# Tuning a nanobody against a DUF2255 protein

The starting design is a nanobody, a single antibody domain with the binding loops CDR1, CDR2 and CDR3. Its target is a bacterial DUF2255 domain-containing protein, against which it has no reliable predicted position. Every structure here, and every rise, fall or tie in binding, is computed rather than measured.

Target sequence: MTSNILNIAIDLPKLLIRQAIQPLRLALRKSTTLPDTQQELAELVNHSLKHQIRAGFTHRFIDILFVTVGNRVFCRRYTYGEPSWHSAFLIDPAGQVKLDKTIVTIKAQQPEDMDTIVPAVNQAYADKLKKLGARFMLAGAVEPRAQESTMELILDNQGEKR

Starting nanobody: QVQLQESGGGLVQPGGSLRLSCTASESIDNLIYVGWYRQISGKERELVARIFKIFGAEDYSDSVKGRFTITRDNTKNTVYLQMNSLKRGDTAVYYCNARKEEERNTANIWGQGTQVTVSS

Modelled complex:
């Protein structure tokens, strides 16, 4: 029995609540929780193996590689055929990402600070591809056309803002 | 643990074709890549081809580009290596290989190997 509610201690009601609630809350967050903040979205990206994106809400998801710089989430084109997710997001920023089994609503936009953020995004791709053993993909991920395709993904949380 | 089961090796004449299969014990969508290495007698294992989960990207050694094609079938958890225009220098033991990201590190998983012999 892993419940600590019954066992402790000096300020018993408060201590029992903290002891029992914290482990359950962590377990629930790991297994099923949608991100509530941009930081949580970035963390989910970093801990997810399968990354997918779609413009809008009815298209099929396509495979993609997200990278993070701090709490910011980015992606780039790897193929340049049409129709494309990138072209669609330029028309309407609403869409979704799928991170393993979790679907998250986002808006995609070109970064407002493209000139200053692109070098950091390049480095994030280099680090990620090295970790995956996929260095042969790096030239394509950081070539000028790929850099120009950089999109930033911002959590579009329908929840209350207080 | 992920297990890999190879099949399809054998004896073939120069210019011939073979198709190798590698079936994983769990979804290949959970793997960073699945692919093939080979060990030519007296040499170290070398990459032949691998297919990554990201973009379905394919990575080939220079010695097989244009002759070998790697594909995957997610519904069968299987990766195929179509080997065309085989040469005597392709004679080797071919090993299926997969890489899986775990929380602390990555795991490399190897099959038992299948012999491909190109001889007349």
């Amino acid at each position: 029995m892993t419940s600590n509610i019954l066992n402790i201690a000096i300020d018993l009601p408060k201590l029992l609540i903290r002891q029992a609630i914290q482990p359950l809350r962590l377990a629930l967050r790991k297994s099923t929780t949608l991100p509530d903040t941009q930081q949580e979205l970035a963390e989910l990206v970093n801990h997810s193996l399968k990354h997918q994106i779609r413009a809008g809400f009815t298209h099929r998801f396509i495979d993609i590689l997200f990278v993070t710089v701090g709490n910011r989430v980015f992606c780039r084109r790897y193929t340049y055929g049409e129709p494309s997710w990138h072209s669609a997001f330029l028309i309407d920023p609403a869409g979704q990402v799928k991170l393993d089994k979790t679907i998250v609503t986002i808006k995609a936009q070109q970064p407002e600070d493209m000139d200053t953020i692109v070098p950091a995004v390049n480095q994030a791709y280099a680090d990620k591809l090295k970790k995956l053993g996929a260095r042969f993909m790096l030239a394509g991920a950081v070539e000028p056309r790929a850099q120009e395709s950089t999109m930033e993904l911002i959590l579009d949380n329908q929840g209350e803002k207080r | 643990q992920v297990q890999l089961q190879e099949s399809g090796g054998g004896l073939v004449q120069p210019g011939g074709s073979l198709r190798l299969s590698c079936t994983a014990s769990e979804s290949i969508d959970n793997l960073i890549y699945v692919g093939w290495y080979r060990q030519i007698s007296g040499k170290e294992r070398e990459l032949v081809a691998r297919i990554f989960k990201i973009f379905g990207a394919e990575d080939y050694s220079d010695s097989v580009k244009g002759r070998f094609t790697i594909t995957r079938d997610n519904t069968k958890n299987t990766v195929y290596l179509q080997m065309n225009s085989l040469k005597r220098g392709d004679t080797a033991v071919y090993y299926c290989n997969a890489r899986k990201e775990e929380e602390r590190n990555t795991a490399n998983i190897w099959g038992q190997g299948t012999q491909v012999t190109v001889s007349s």

Numbering runs sequentially along each chain and follows no antibody scheme. Each candidate is made from the best design so far, called the parent, and compared with it. Mutations are always in the nanobody.

## Ile32 to Ala and Arg99 to Ser

Ile32 lies in CDR1 and Arg99 in CDR3, and neither has dependable contacts while the parent's position is uncertain. Does shortening both give a candidate worth prioritizing?

No, predicted binding falls. The candidate also lacks a clear pose, so the loss cannot be traced to either side chain.

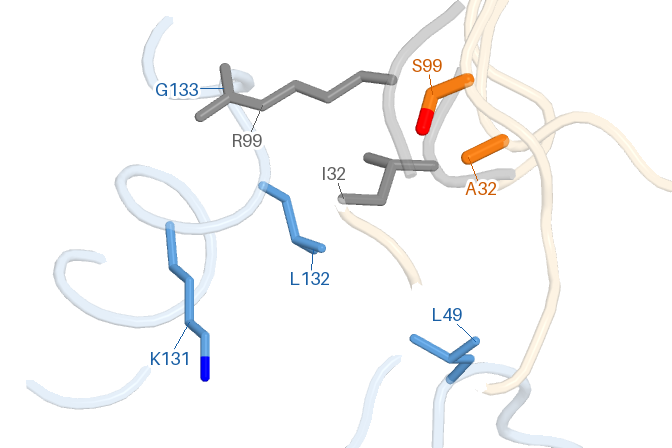
Ile32 to Ala and Arg99 to Ser near the target's Leu49, Lys131, Leu132 and Gly133, with old side chains gray, new ones orange and target residues blue. Dashes in these pictures mark polar contacts in a single prediction; the text counts only contacts that most of the models share.

## Phe55 to Ser

Phe55, in CDR2, has no established partner on the target. Is it fair to claim that a small, polar serine here makes a better binder?

No, it is predicted to bind worse. Its placement stays uncertain, though losing a large hydrophobic side chain may remove surface useful for binding.

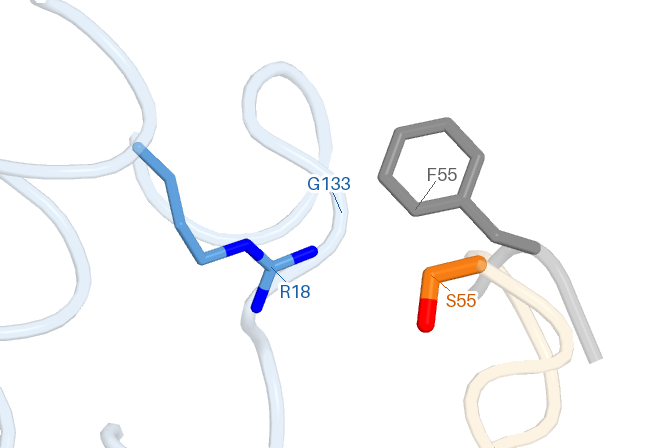
Phe55 to Ser near the target's Arg18 and Gly133, with the old binder laid onto the new pose.

## Phe52 to Tyr and Phe55 to Met

Neither CDR2 phenylalanine has known contacts. With a hydroxyl added to one and a flexible chain replacing the other, does the nanobody hold on as well?

No, it is expected to hold on less well. No trustworthy pose emerges, and either mutation could be responsible.

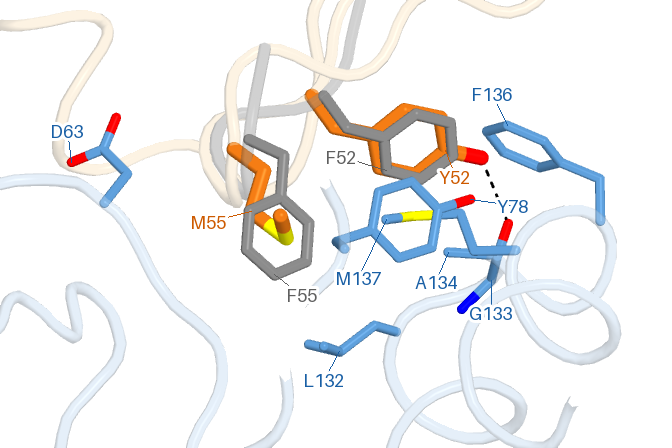
Phe52 to Tyr and Phe55 to Met among target residues including Tyr78, Phe136 and Met137.

## Phe55 to Asn

Here a polar amide replaces the ring of Phe55, whose partners remain unknown. How does this candidate fare against the parent?

It fares worse in the prediction, again without a settled pose. Together with serine, this suggests that small polar side chains suit position 55 poorly.

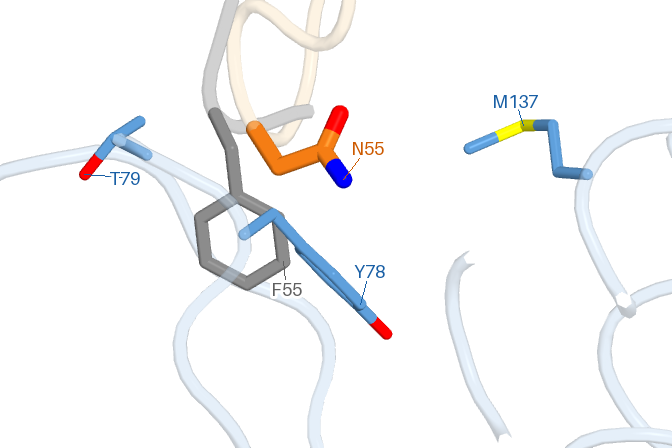
Phe55 to Asn near the target's Tyr78, Thr79 and Met137, with the old binder laid onto the new pose.

## Phe52 to Tyr and Glu58 to Asp

This candidate adds a hydroxyl at position 52 and shortens the acid at 58, both CDR2 residues without defined contacts. Should it go ahead of the parent?

No, computed binding drops, and there is no reliable pose to explain why. Tyr52 has appeared in two losing pairs, but neither isolates it.

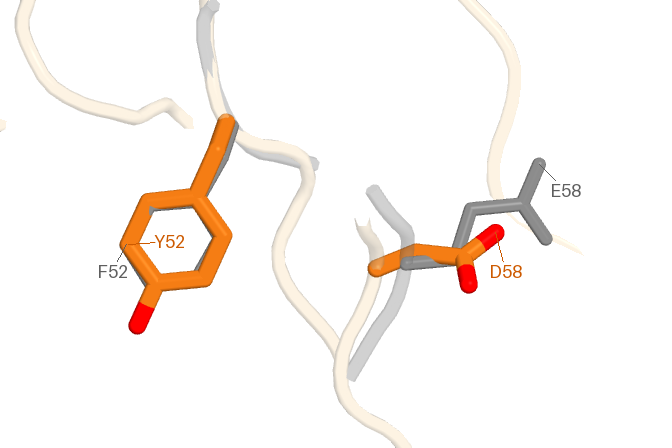
Phe52 to Tyr and Glu58 to Asp, with the old binder laid onto the new pose and no target residue near enough to draw.

## Ile32 to Arg and Tyr33 to Gln

These CDR1 neighbours have no contacts that can be trusted. Would you agree that a charged residue and a polar one make a better binder?

No, the predicted binding is weaker. Giving up nonpolar surface may be the cost, but the nanobody's position remains too uncertain to tell.

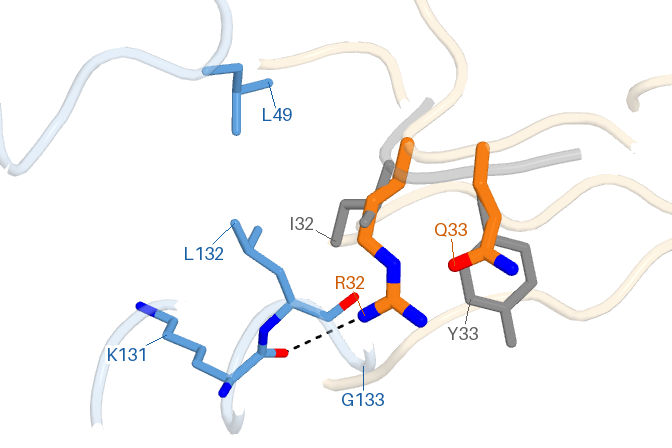
Ile32 to Arg and Tyr33 to Gln near the target's Leu49, Lys131, Leu132 and Gly133.

## Phe55 to Leu and Arg99 to Gly

Leucine keeps position 55 hydrophobic, while glycine removes the side chain at 99. Neither original residue has an assigned partner. Does the candidate keep the parent's grip?

Yes, its predicted hold is about the same, and it still has no clear pose. The mutations may each do little, or they may cancel. The starting design remains the parent.

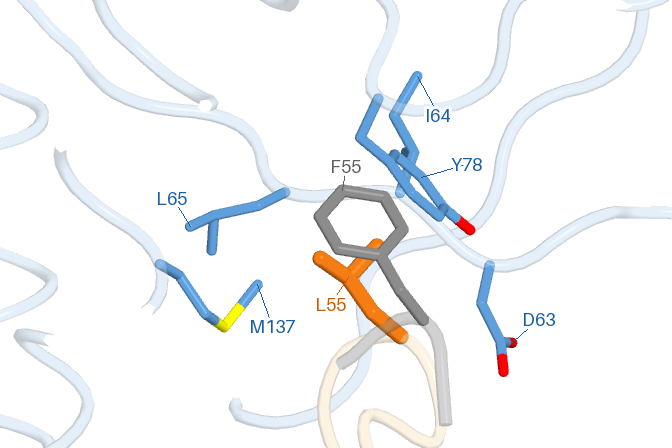
Phe55 to Leu beside the target's Asp63, Ile64, Leu65, Tyr78 and Met137.

## Glu58 to Trp

A bulky aromatic side chain replaces Glu58, whose contacts are undetermined. How does it compare?

It comes out worse in the modelling. With neither design reliably placed, the structures offer no reason.

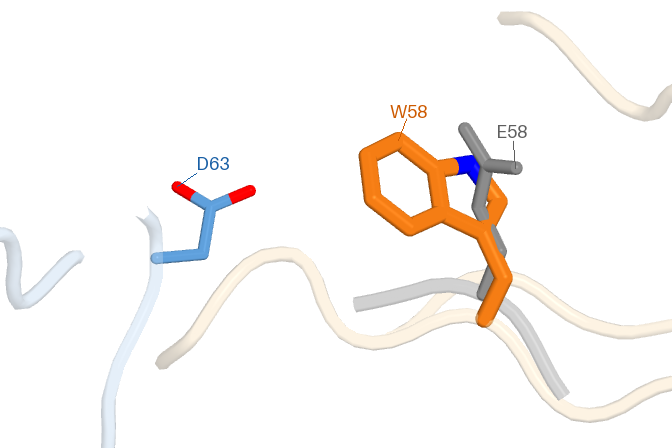
Glu58 to Trp near the target's Asp63, with the old binder laid onto the new pose.

## Phe55 to Leu and Glu103 to Asp

Leucine at 55 now comes with a shorter acid in CDR3, in a parent where neither position has known contacts. Is this one to prioritize?

Yes, predicted binding rises, and a definite pose appears. Leu55 rests against the target's Asp63, Ile64, Tyr78 and Met137, a largely hydrophobic patch that plausibly suits its branched side chain. Asp103 makes no lasting contact. Leucine is the tempting explanation, but it only tied when paired with Gly99, so the credit belongs to the pair. This candidate becomes the parent.

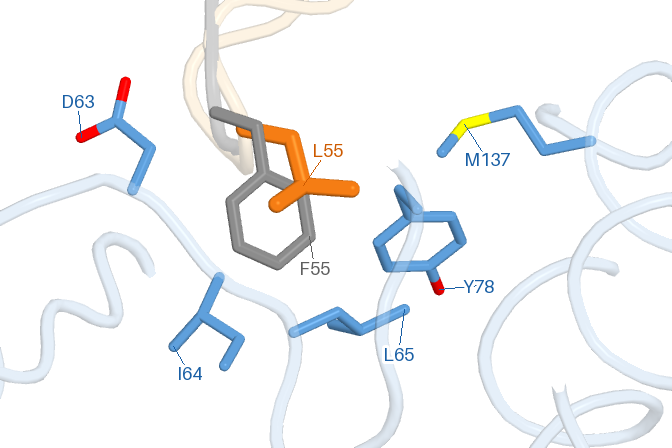
Phe55 to Leu beside the target's Asp63, Ile64, Leu65, Tyr78 and Met137, with the old binder laid onto the new pose.

## Arg104 to Asp and Asn108 to Asp

Neither CDR3 residue touches the target consistently. Does the claim that two aspartates make a better binder stand up?

It does, as the candidate is predicted to bind better. Asp104 lies against the target's Lys130, Asp108 makes no steady contact, and the nanobody's Glu102 gains a salt bridge to the target's Lys128. A more negative loop probably complements this lysine-rich stretch. Both mutations are carried forward.

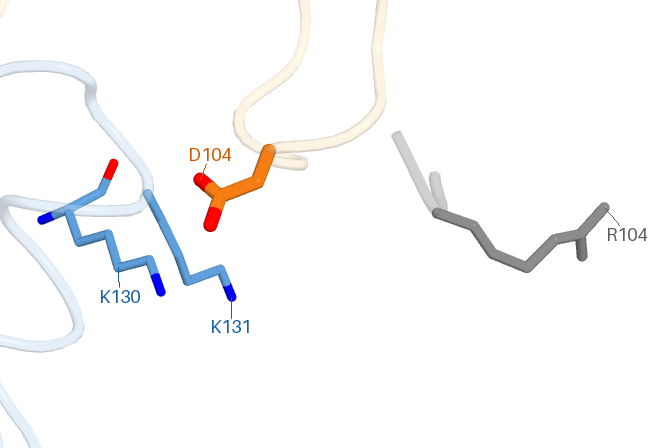
Arg104 to Asp near the target's Lys130 and Lys131, with the old binder laid onto the new pose.

## Leu55 to Asn and Glu58 to Ile

Leu55 sits against the target's Asp63, Ile64, Tyr78 and Met137, while Glu58 only grazes its Phe136. Does the nanobody hold on as well with both replaced?

No, its predicted hold is far weaker, and the defined pose is lost. Asn55 is the likelier cause, since it brings an amide to a greasy patch and also did poorly alone, though Ile58 may contribute.

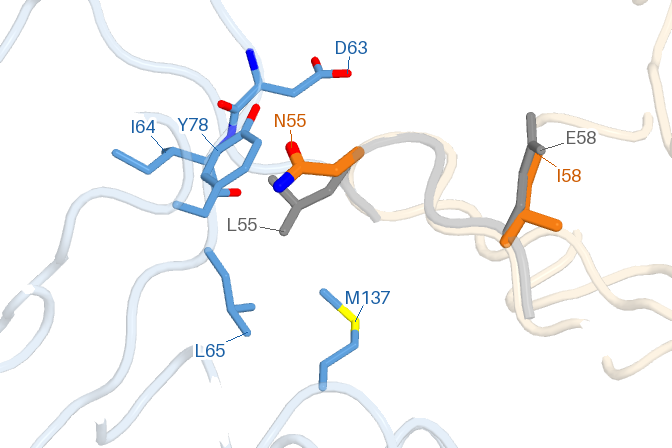
Leu55 to Asn and Glu58 to Ile, with the variant laid onto the earlier design's pose near the target's Asp63, Ile64, Leu65, Tyr78 and Met137.

## Leu55 to Thr and Glu102 to Leu

Leu55 occupies that same patch, and Glu102 pairs with the target's Lys128 while leaning on its Leu132. How does replacing both turn out?

Far worse, by the prediction, with no dependable pose left. Threonine is shorter and more polar than leucine, and Leu102 cannot form a salt bridge. Either loss could matter.

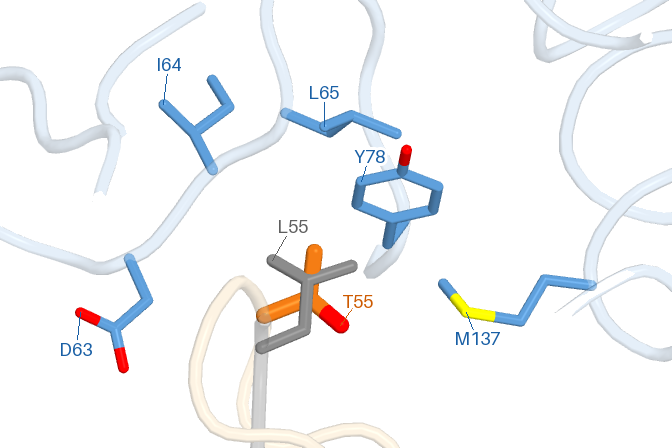
Leu55 to Thr beside the target's Asp63, Ile64, Leu65, Tyr78 and Met137.

## Val34 to Ile and Ala57 to Val

Val34 in CDR1 has no regular target contact, and Ala57 in CDR2 touches the target's Met137. Does enlarging both earn a place ahead of the parent?

No, expected binding falls. Ile34 still makes no steady contact, Val57 reaches the target's Phe136 as well as Met137, and the pose shifts. The added bulk may nudge the nanobody out of a better fit.

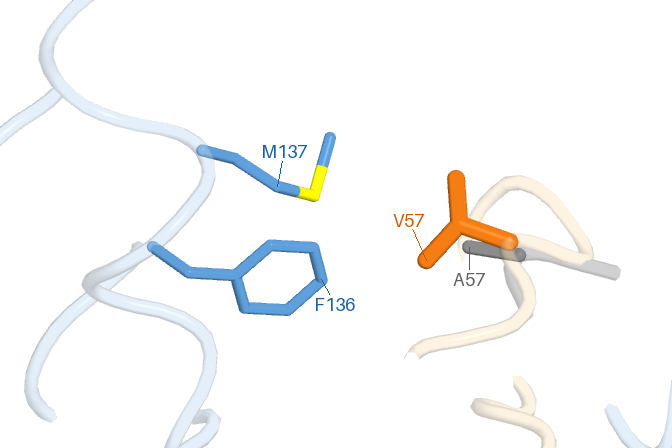
Ala57 to Val near the target's Phe136 and Met137, with the old binder laid onto the new pose.

## Tyr33 to Phe and Thr106 to Val

Tyr33 brushes the target's Leu132, and Thr106 in CDR3 has no stable contact. Is it true that a candidate without their hydroxyls binds better?

Yes, according to the prediction. Phe33 still only brushes Leu132, but Val106 settles against the target's Lys131. The nanobody's Glu101 also packs against that lysine and forms a salt bridge with it, while Glu102 loses its bridge to Lys128. Meeting both the hydrocarbon stem and the charged tip of Lys131 may outweigh that loss. The mutations are not tested apart, and both join the parent.

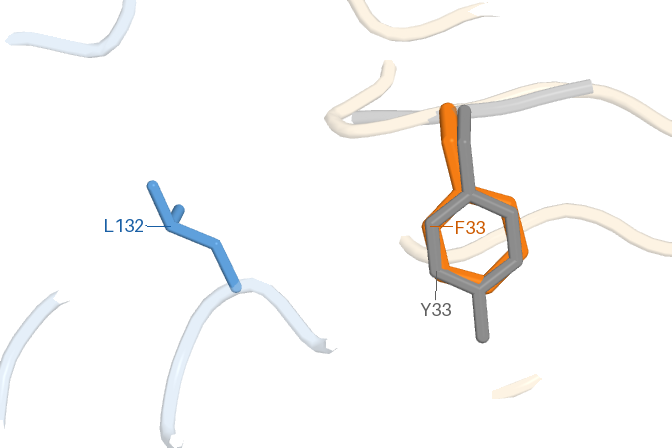
Tyr33 to Phe beside the target's Leu132.

## Glu58 to Tyr

Glu58 makes only glancing contact with the target's Phe136. Does the nanobody hold on as well with tyrosine there?

Yes, and it is predicted to hold on even better. Tyr58 touches Phe136 just as lightly, so the contacts do not explain the gain. Nor is any aromatic ring sure to help, since tryptophan did worse here in the starting design. Tyr58 is kept.

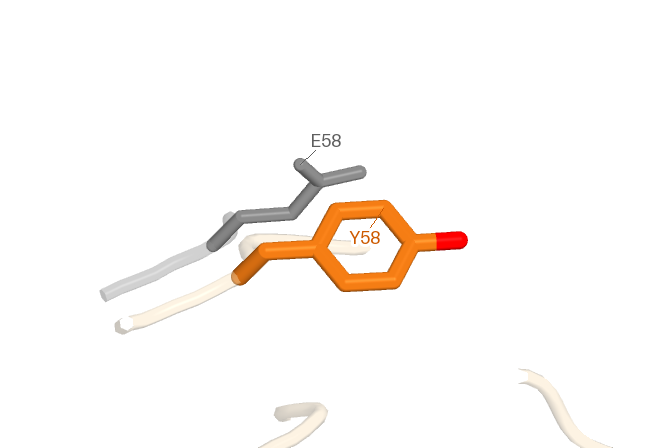
Glu58 to Tyr, with no target residue near enough to draw.

## Phe52 to Trp

Phe52 lies against the target's Gly133, Ala134 and Phe136. How does a larger ring fare here?

Far worse in predicted binding. Trp52 additionally reaches the target's Leu132 and Met137, but the pose shifts. The nanobody's Arg50 and Arg99 lose their hydrogen bonds to the backbone of the target's Gly133 and Lys131, respectively, and Leu55 trades contact with Asp63 for Leu65. The ring is probably too large to fit without displacing its neighbours, so the parent keeps Phe52.

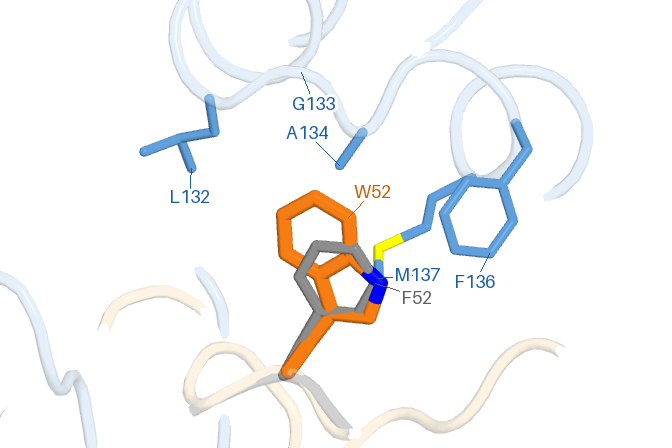
Phe52 to Trp among the target's Leu132, Gly133, Ala134, Phe136 and Met137, with the old binder laid onto the new pose.

## What does this target want from a binder?

The best design carries Tyr33 to Phe, Phe55 to Leu, Glu58 to Tyr, Glu103 to Asp, Arg104 to Asp, Thr106 to Val and Asn108 to Asp. It is predicted to bind far better than the start, with a confidently modelled interface.

Final nanobody: QVQLQESGGGLVQPGGSLRLSCTASESIDNLIFVGWYRQISGKERELVARIFKILGAYDYSDSVKGRFTITRDNTKNTVYLQMNSLKRGDTAVYYCNARKEEDDNVADIWGQGTQVTVSS

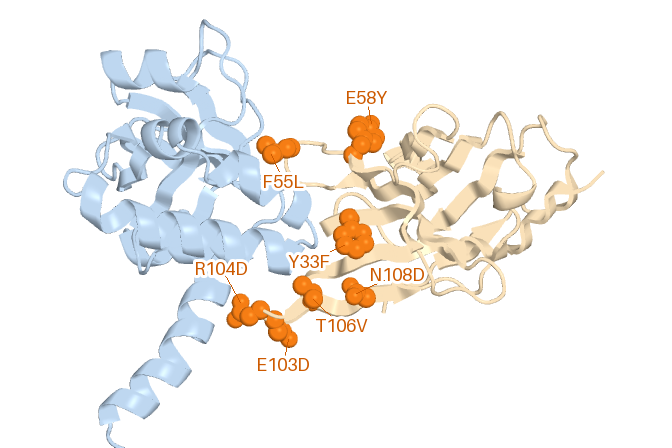
The whole final complex, with the target pale blue, the nanobody pale orange and side chains that differ from the start as orange spheres.

The predictions favor a hydrophobic CDR2 of the right size. Phe52 covers the target's Gly133, Ala134 and Phe136, Ile54 meets Leu65, Leu132 and Met137, and Leu55 sits against Asp63, Ile64, Tyr78 and Met137. Around them, the nanobody's Ile32 touches the target's Leu132, Lys53 rests on Leu49 and Lys50, and Asp59 lies against Phe136. Tyrosine is favored at 58, for reasons that remain unclear.

They also favor an acidic CDR3 facing the target's helical lysines, with the nanobody's Glu101 and nonpolar Val106 sharing Lys131. Arginines at 50 and 99 supply hydrogen bonds to the target's backbone.

The predictions argue against small polar residues at 55, tryptophan at 52, and enlarging 34 and 57 together. Both of those enlarged candidates touch more of the target at a mutated position, yet shift the pose and lose predicted binding, so keeping the existing fit appears to matter more than adding contacts.